# A minibinder at the helical face of a Flammeovirga HPt domain

The target is an HPt domain-containing protein from Flammeovirga, and the sequence used may be just one domain of it.

Target sequence: METNYLKTYRTIPLIKQNVWIKIKNFVREEQLGKLLHTFEDDLNELISKAKFSVQTKKKEELDSCLHTLKGIAGTIGASRLQIMAKEAESLDINTINENHFIEKIEKCGIDSLREMTKL

The starting binder is a helical protein of 75 residues: NSIFSPKDIAELEAIIKEIKELKEEYIKLNPEGARMMNKIVELGLEYVRSIPAEEAKEKLEISKEYLEDAIASLN

The predicted pose of the binder on its target:
């Protein structure tokens, strides 16, 4: 728990290639933007709710957002985001708030979107 | 002149049925993620209608594996 305060996620890839490759094989390339738009919309909504849950100190509500984010990230192959969301479920809300962990998750989501756009 | 057989249609329909069942299983386990999964399956099923049956079958088998992996990632 204390080590999460200093934890870095740089060794975890933003995108899990074996998942993303399967999606790209199944979905027409011209339509990948629709998937990324759906992911972006869901990410923005979940991040907004998560920030509010931290501000109001509602860990159960925050965990619901993190659970959904973990599932969505795994669905599209955003492996770093998935791991960060999973780990945040095990952190107390004061640790999350003091370390700006939701903002770190938000940045990871934005970075994941950018990386998927380049692939 | 037609390369599309009733057997090919039946095989494709069976795989598509399995994919829809896996999608429903995923959504039961994570209803908040339904938008993303529904979009992936919608776009993929639209794509496979526009390609030859053998290629469609191969893509559908890969998508089954993807869906199984997606369900597993919720645990």
């Amino acid at each position: 728990m204390e080590t999460n305060y200093l934890k870095t996620y740089r060794t975890i890839p933003l995108i899990k290639q074996n998942v993303w490759i399967k999606i790209k094989n199944f979905v027409r390339e011209e339509q990948l933007g629709k998937l990324l738009h759906t992911f972006e919309d869901d990410l923005n909504e979940l991040i907004s709710k998560a920030k509010f849950s931290v501000q109001t100190k509602k860990k159960e509500e925050l965990d619901s957002c993190l659970h959904t984010l973990k599932g969505i990230a795994g669905t599209i192959g955003a492996s770093r985001l998935q791991i960060m969301a999973k780990e945040a479920e095990s952190l107390d809300i004061n640790t999350i708030n003091e370390n700006h962990f939701i903002e770190k998750i938000e940045k990871c989501g934005i970075d994941s979107l950018r990386e998927m756009t380049k692939l | 002149n037609s390369i599309f057989s009733p057997k090919d249609i039946a095989e494709l329909e069976a795989i598509i049925k399995e994919i829809k069942e896996l999608k429903e299983e995923y959504i039961k386990l994570n209803p908040e993620g339904a938008r993303m999964m529904n979009k992936i399956v919608e776009l993929g099923l639209e794509y496979v209608r526009s390609i030859p049956a053998e290629e469609a079958k191969e893509k559908l088998e890969i998508s089954k594996e993807y869906l199984e992996d997606a369900i597993a990632s919720l645990n």

The site is mostly helical. It takes in the target's V19 to F26, the loop residues V27 and R28, the stretch from Q31 to D42, and H67 to I76, with K16 at the edge. The binder meets it mainly through helices 2 and 3. All structures and binding outcomes here come from a prediction model, not from experiments. Each mutant is built on the running best and compared with it.

## The F26–R28 turn and the helix beyond

The binder change Y47D leaves predicted binding unchanged. The tyrosine lies against target V27 and R28, whereas aspartate forms a salt bridge with R28, and binder S50 loses its hydrogen bond to that arginine. The exchange seems roughly even, and the starting design remains the running best.

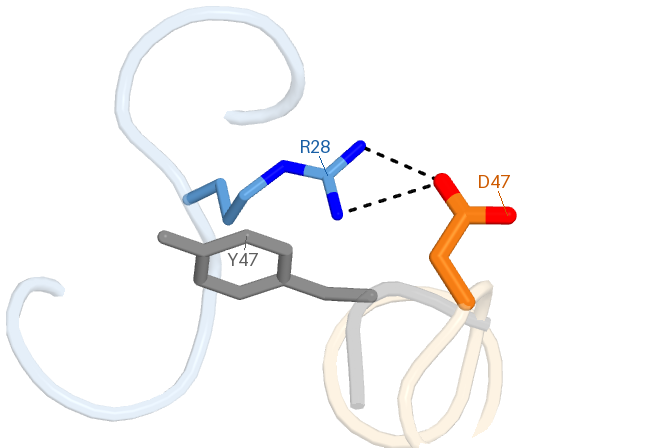
Y47D beside target R28, with the old binder laid onto the new pose; in close-ups the old side chain is gray, the new one orange and target residues blue. Throughout, dashed lines are the polar contacts of just the one model drawn; the text goes by what most predictions agree on, which may be fewer bonds.

With M36K and Y47R together, the modelled interaction gets much weaker. Binder M36 nestles among target T38, F39, T75 and I76. Lysine gives up F39 and I76 and pairs with D42, which loses its salt bridge to binder R35. The new R47 leaves target V27 and sits against the like-charged R28. Either positive charge may be poorly placed.

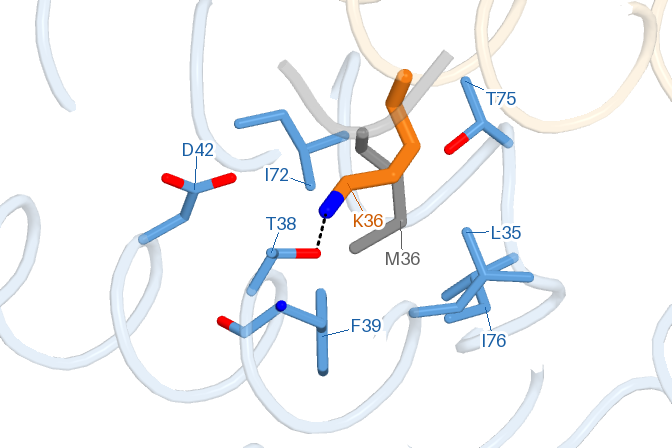
M36K among target L35, T38, F39, D42, I72, T75 and I76.

V48W ranks worse. The binder's valine touches target F26, but tryptophan finds no steady contact, and the neighbouring Y47 and S50 lose V27 and R28 respectively. The large ring probably fits this edge poorly.

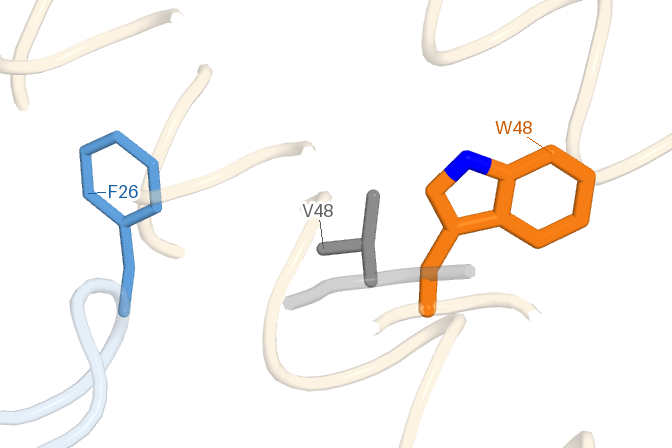
V48W near target F26.

Predicted affinity decreases with K59S. Binder K59 donates a hydrogen bond to the backbone of target N25, while serine only grazes N25 and F26, apparently too short to take over. Binder Y47 also slips off V27.

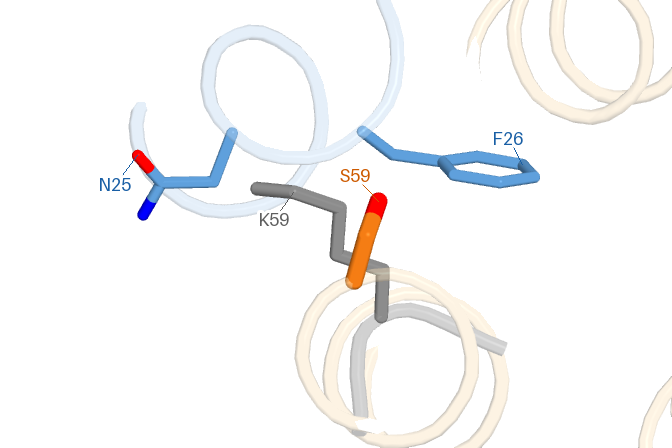
K59S beside target N25 and F26.

The L43E mutant ranks about level and is not kept. The binder's leucine contacts target V27, Q31 and L35. Glutamate retains only Q31, while binder K39 picks up T38. Leucine's hydrophobic contacts here appear to be replaceable.

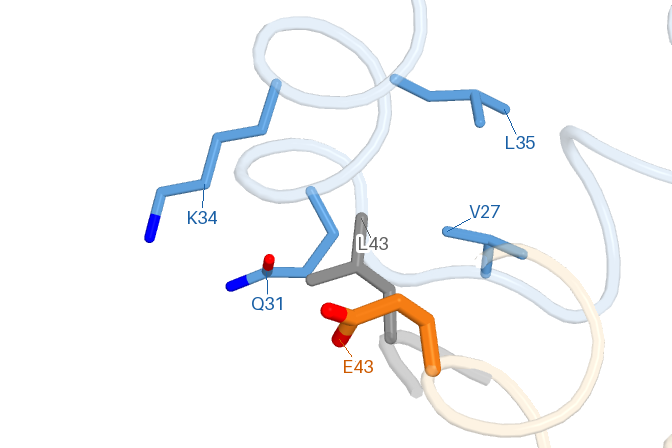
L43E with target V27, Q31, K34 and L35.

Combining K59L with E65G greatly reduces predicted binding. Leucine rests on target N25 but cannot hydrogen-bond through its side chain, and glycine removes the salt bridge from binder E65 to target K22. Glycine may also loosen helix 3, though the two changes cannot be separated.

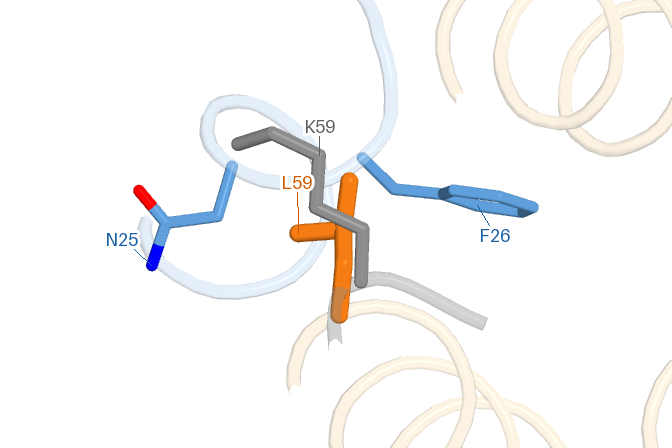
K59L next to target N25 and F26.

## Across the H67–I76 helix and its neighbours

The pair L29F and M37D is far inferior by the score. Binder L29 only brushes target H67, and phenylalanine makes no lasting contact. Position 37 is marginal to target T75 before and after. These contacts do not explain the drop, which might arise in the binder's own packing.

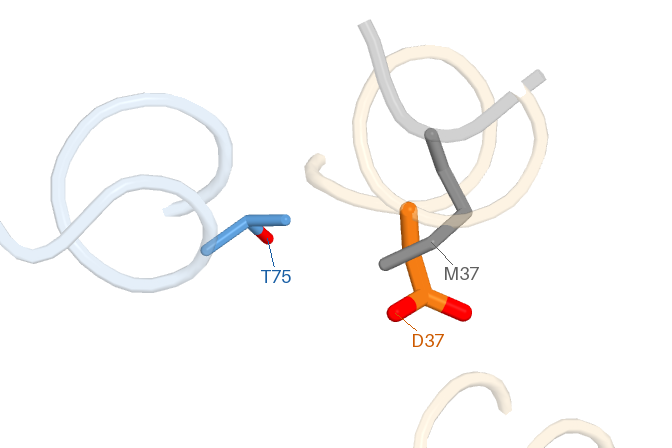
M37D near target T75.

N30Q with Y66Q weakens the modelled interaction. Binder Y66 spans target V19, K22, I23 and T75 and hydrogen-bonds to the T75 backbone, whereas glutamine keeps only K22. Q30 settles against target G71, which N30 scarcely reaches. Losing the broad aromatic contact is the likelier cost, although it is not tested alone.

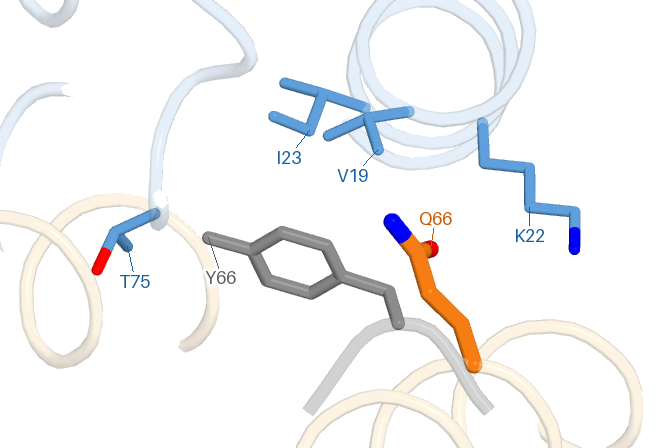
Y66Q with target V19, K22, I23 and T75.

E32D plus S63R ranks far worse. Binder E32 leans on target T68, and aspartate adds hydrogen bonds to both H67 and T68. Arginine keeps the serine's contact with target F26 and bonds to its backbone. However, binder Y47, S50 and K59 lose contacts with V27, R28 and N25, so the new bonds may come at the expense of the wider fit.

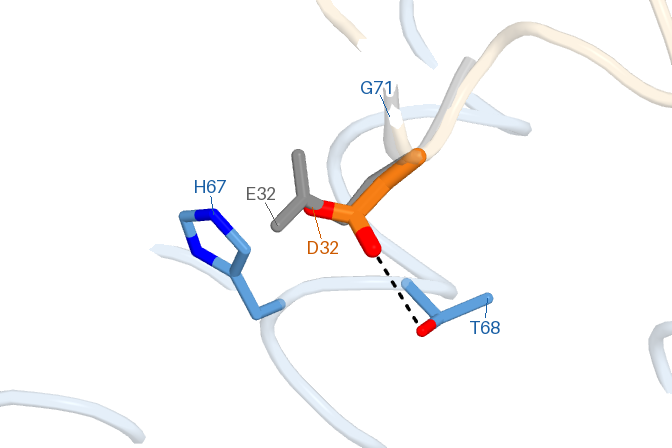
E32D by target H67, T68 and G71, with the old binder laid onto the new pose.

With L43Y and S73E, predicted binding is improved. Tyrosine keeps the leucine's contacts with target V27, Q31 and L35 and extends to K34. Binder S73 is hardly engaged, but glutamate reaches target K16 for a salt bridge, and binder E46 gains a hydrogen bond to Q31. Wider coverage and charge pairing could each contribute. Both changes go into the running best.

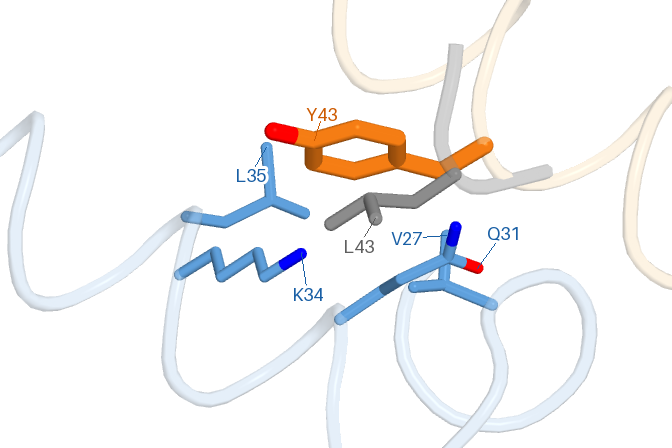
L43Y against target V27, Q31, K34 and L35.

G33L sharply decreases predicted affinity. The binder's glycine just skims target G71 and T75. Leucine presses on G71 and I72, while binder Y26 loses its packing on T75 and N30 loses its packing and backbone hydrogen bond at G71. A bulky side chain seems to wedge the helices apart.

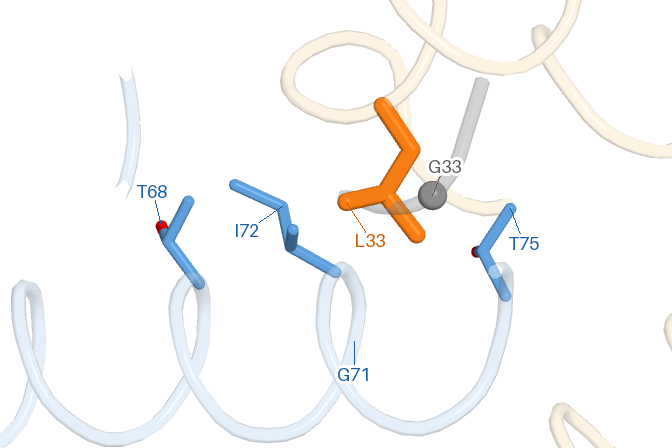
G33L facing target T68, G71, I72 and T75.

K59M ranks worse. Methionine touches target F26 but gives up the hydrogen bond to the N25 backbone, and binder Y47 again leaves V27. Together with the serine and leucine variants, this suggests that position 59 needs both length and a hydrogen-bond donor.

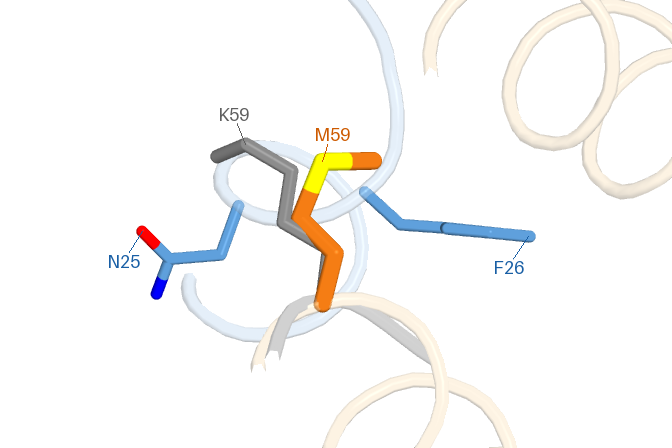
K59M alongside target N25 and F26.

The modelled interaction becomes far weaker with E32N and G33F. In the running best, binder E32 hydrogen-bonds to target H67, but asparagine only touches T68. Phenylalanine lands on H67, T68 and G71, and binder Y26 and N30 lose the same contacts as with G33L. Crowding is again plausible, though either change may contribute.

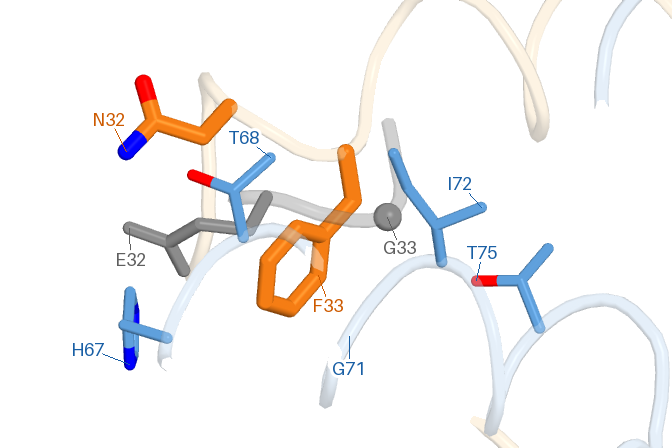
E32N and G33F opposite target H67, T68, G71, I72 and T75.

## The K22 flank, H67 and F26

Predicted binding is reduced by E46K with D69W. Lysine loses binder E46's hydrogen bond to target Q31. Tryptophan trades D69's salt bridge with target K22 for packing on K16 and V19. Both changes remove an acid facing a lysine-rich surface, which may be the cost.

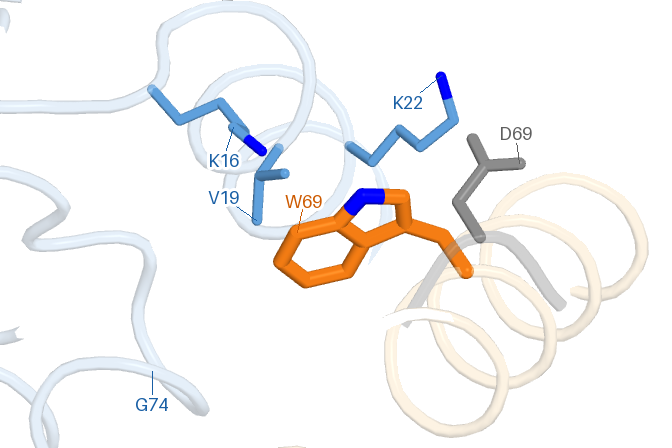
D69W with target K16, V19, K22 and G74.

E65R makes no real difference to predicted affinity and is not carried forward. The salt bridge to target K22 disappears, and arginine lies alongside that lysine instead. This bridge looks dispensable, perhaps because binder D69 also pairs with K22.

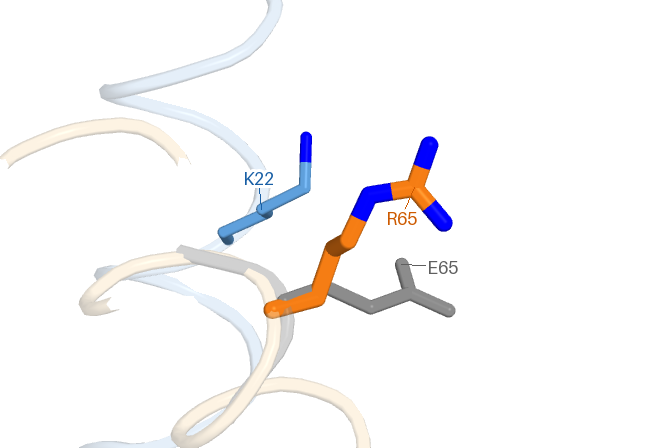
E65R beside target K22.

The mutant carrying E46K and I62F is inferior by the score. Binder K46 loses the bond to target Q31 and comes close to the like-charged K34. Phenylalanine touches target K22 and N25 as isoleucine does, but binder N30, I40 and Y47 lose packing elsewhere. Repulsion, a shifted fit or both could be responsible.

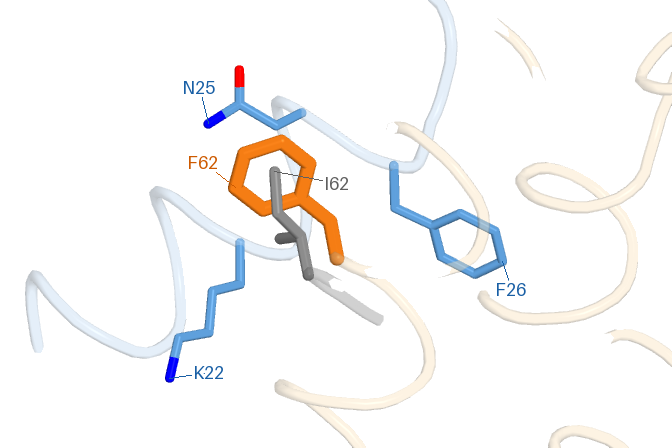
I62F near target K22, N25 and F26.

E32I alone makes the modelled interaction much weaker. Isoleucine touches target H67, T68 and G71 but cannot keep the hydrogen bond to H67, and binder Y26 and N30 lose contacts at T75 and G71. Since the aspartate and asparagine mutants also fare badly, albeit with second changes, glutamate's combination of reach and polarity probably matters.

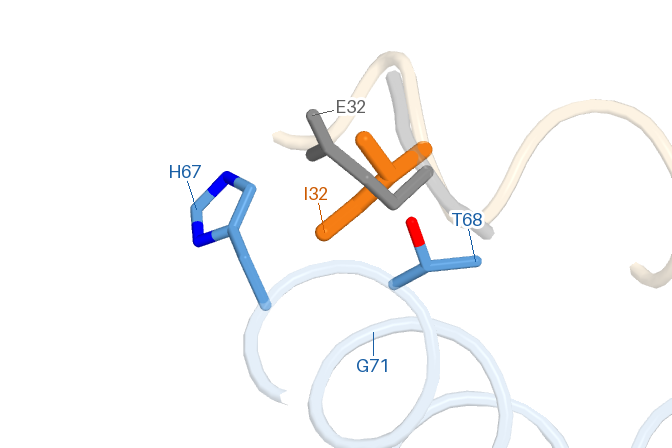
E32I against target H67, T68 and G71.

Predicted affinity increases with S63M, which joins the running best. Both serine and methionine contact target F26, but methionine offers a longer, flexible, nonpolar surface. Binder I40, Y47 and K59 now also meet the ring, while L60 withdraws. The gain likely comes from enclosing F26 more fully.

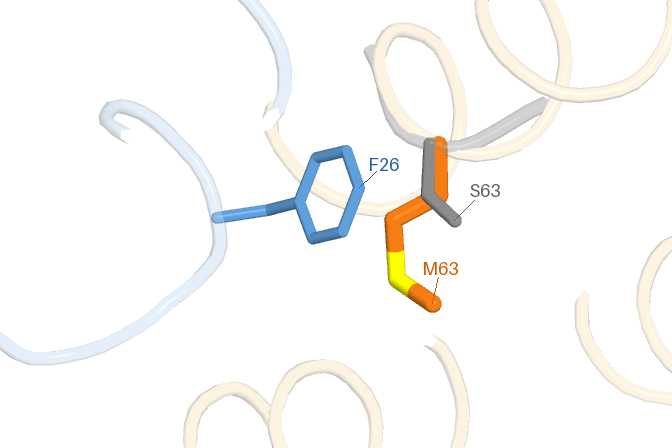
S63M at target F26.

I62F on its own ranks worse and is dropped. Binder I62 now fits against target K22, N25 and F26, whereas phenylalanine keeps only N25. Binder K59 loses a hydrogen bond to N25, and E65 its bridge to K22. The rigid ring appears to suit this space less well than isoleucine.

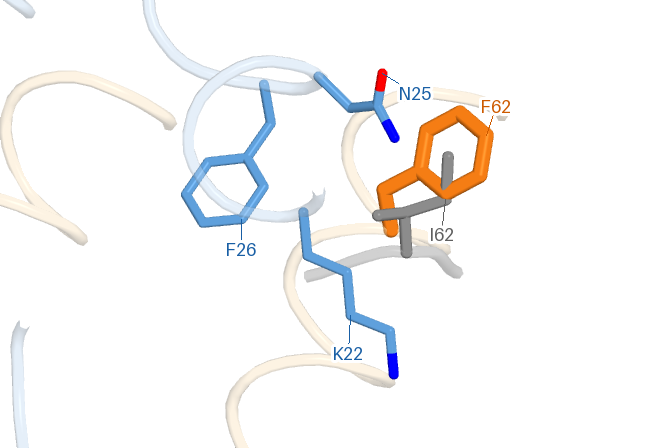
I62F with target K22, N25 and F26.

## The assembled interface

The best design carries L43Y, S63M and S73E. It ranks far better than the start, and its interface is predicted with confidence.

Final sequence: NSIFSPKDIAELEAIIKEIKELKEEYIKLNPEGARMMNKIVEYGLEYVRSIPAEEAKEKLEIMKEYLEDAIAELN

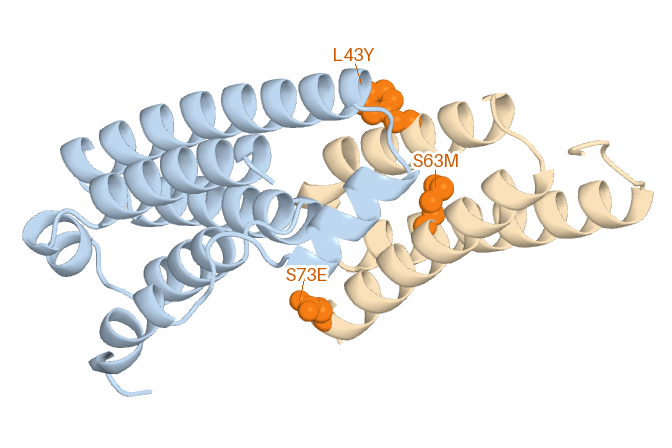
The whole final complex, with the target pale blue, the binder pale orange and the side chains that differ from the start as orange spheres.

The predictions favor nonpolar packing around target F26, supplied by binder I40, Y47, I62, M63 and Y66, with methionine preferred to serine at 63. Binder M36 covers target F39 and I76, and Y66 covers V19 and I23. Mutants replacing them with polar residues rank worse, though each has a second change.

Among the polar contacts, the predictions favor lysine at binder position 59 for target N25 and glutamate at 32 for H67. They also lean toward acids at 46, 69 and 73, facing target Q31, K22 and K16, and toward tyrosine at 43, but this evidence comes from paired changes. Positions 43, 47 and 65 each tolerate a quite different side chain.

The models disfavor large rings at binder positions 48 and 62, and especially bulk at 33, where glycine leaves room for Y26 and N30 to meet target T75 and G71. A new contact is generally not favored when it displaces the contacts of its neighbours.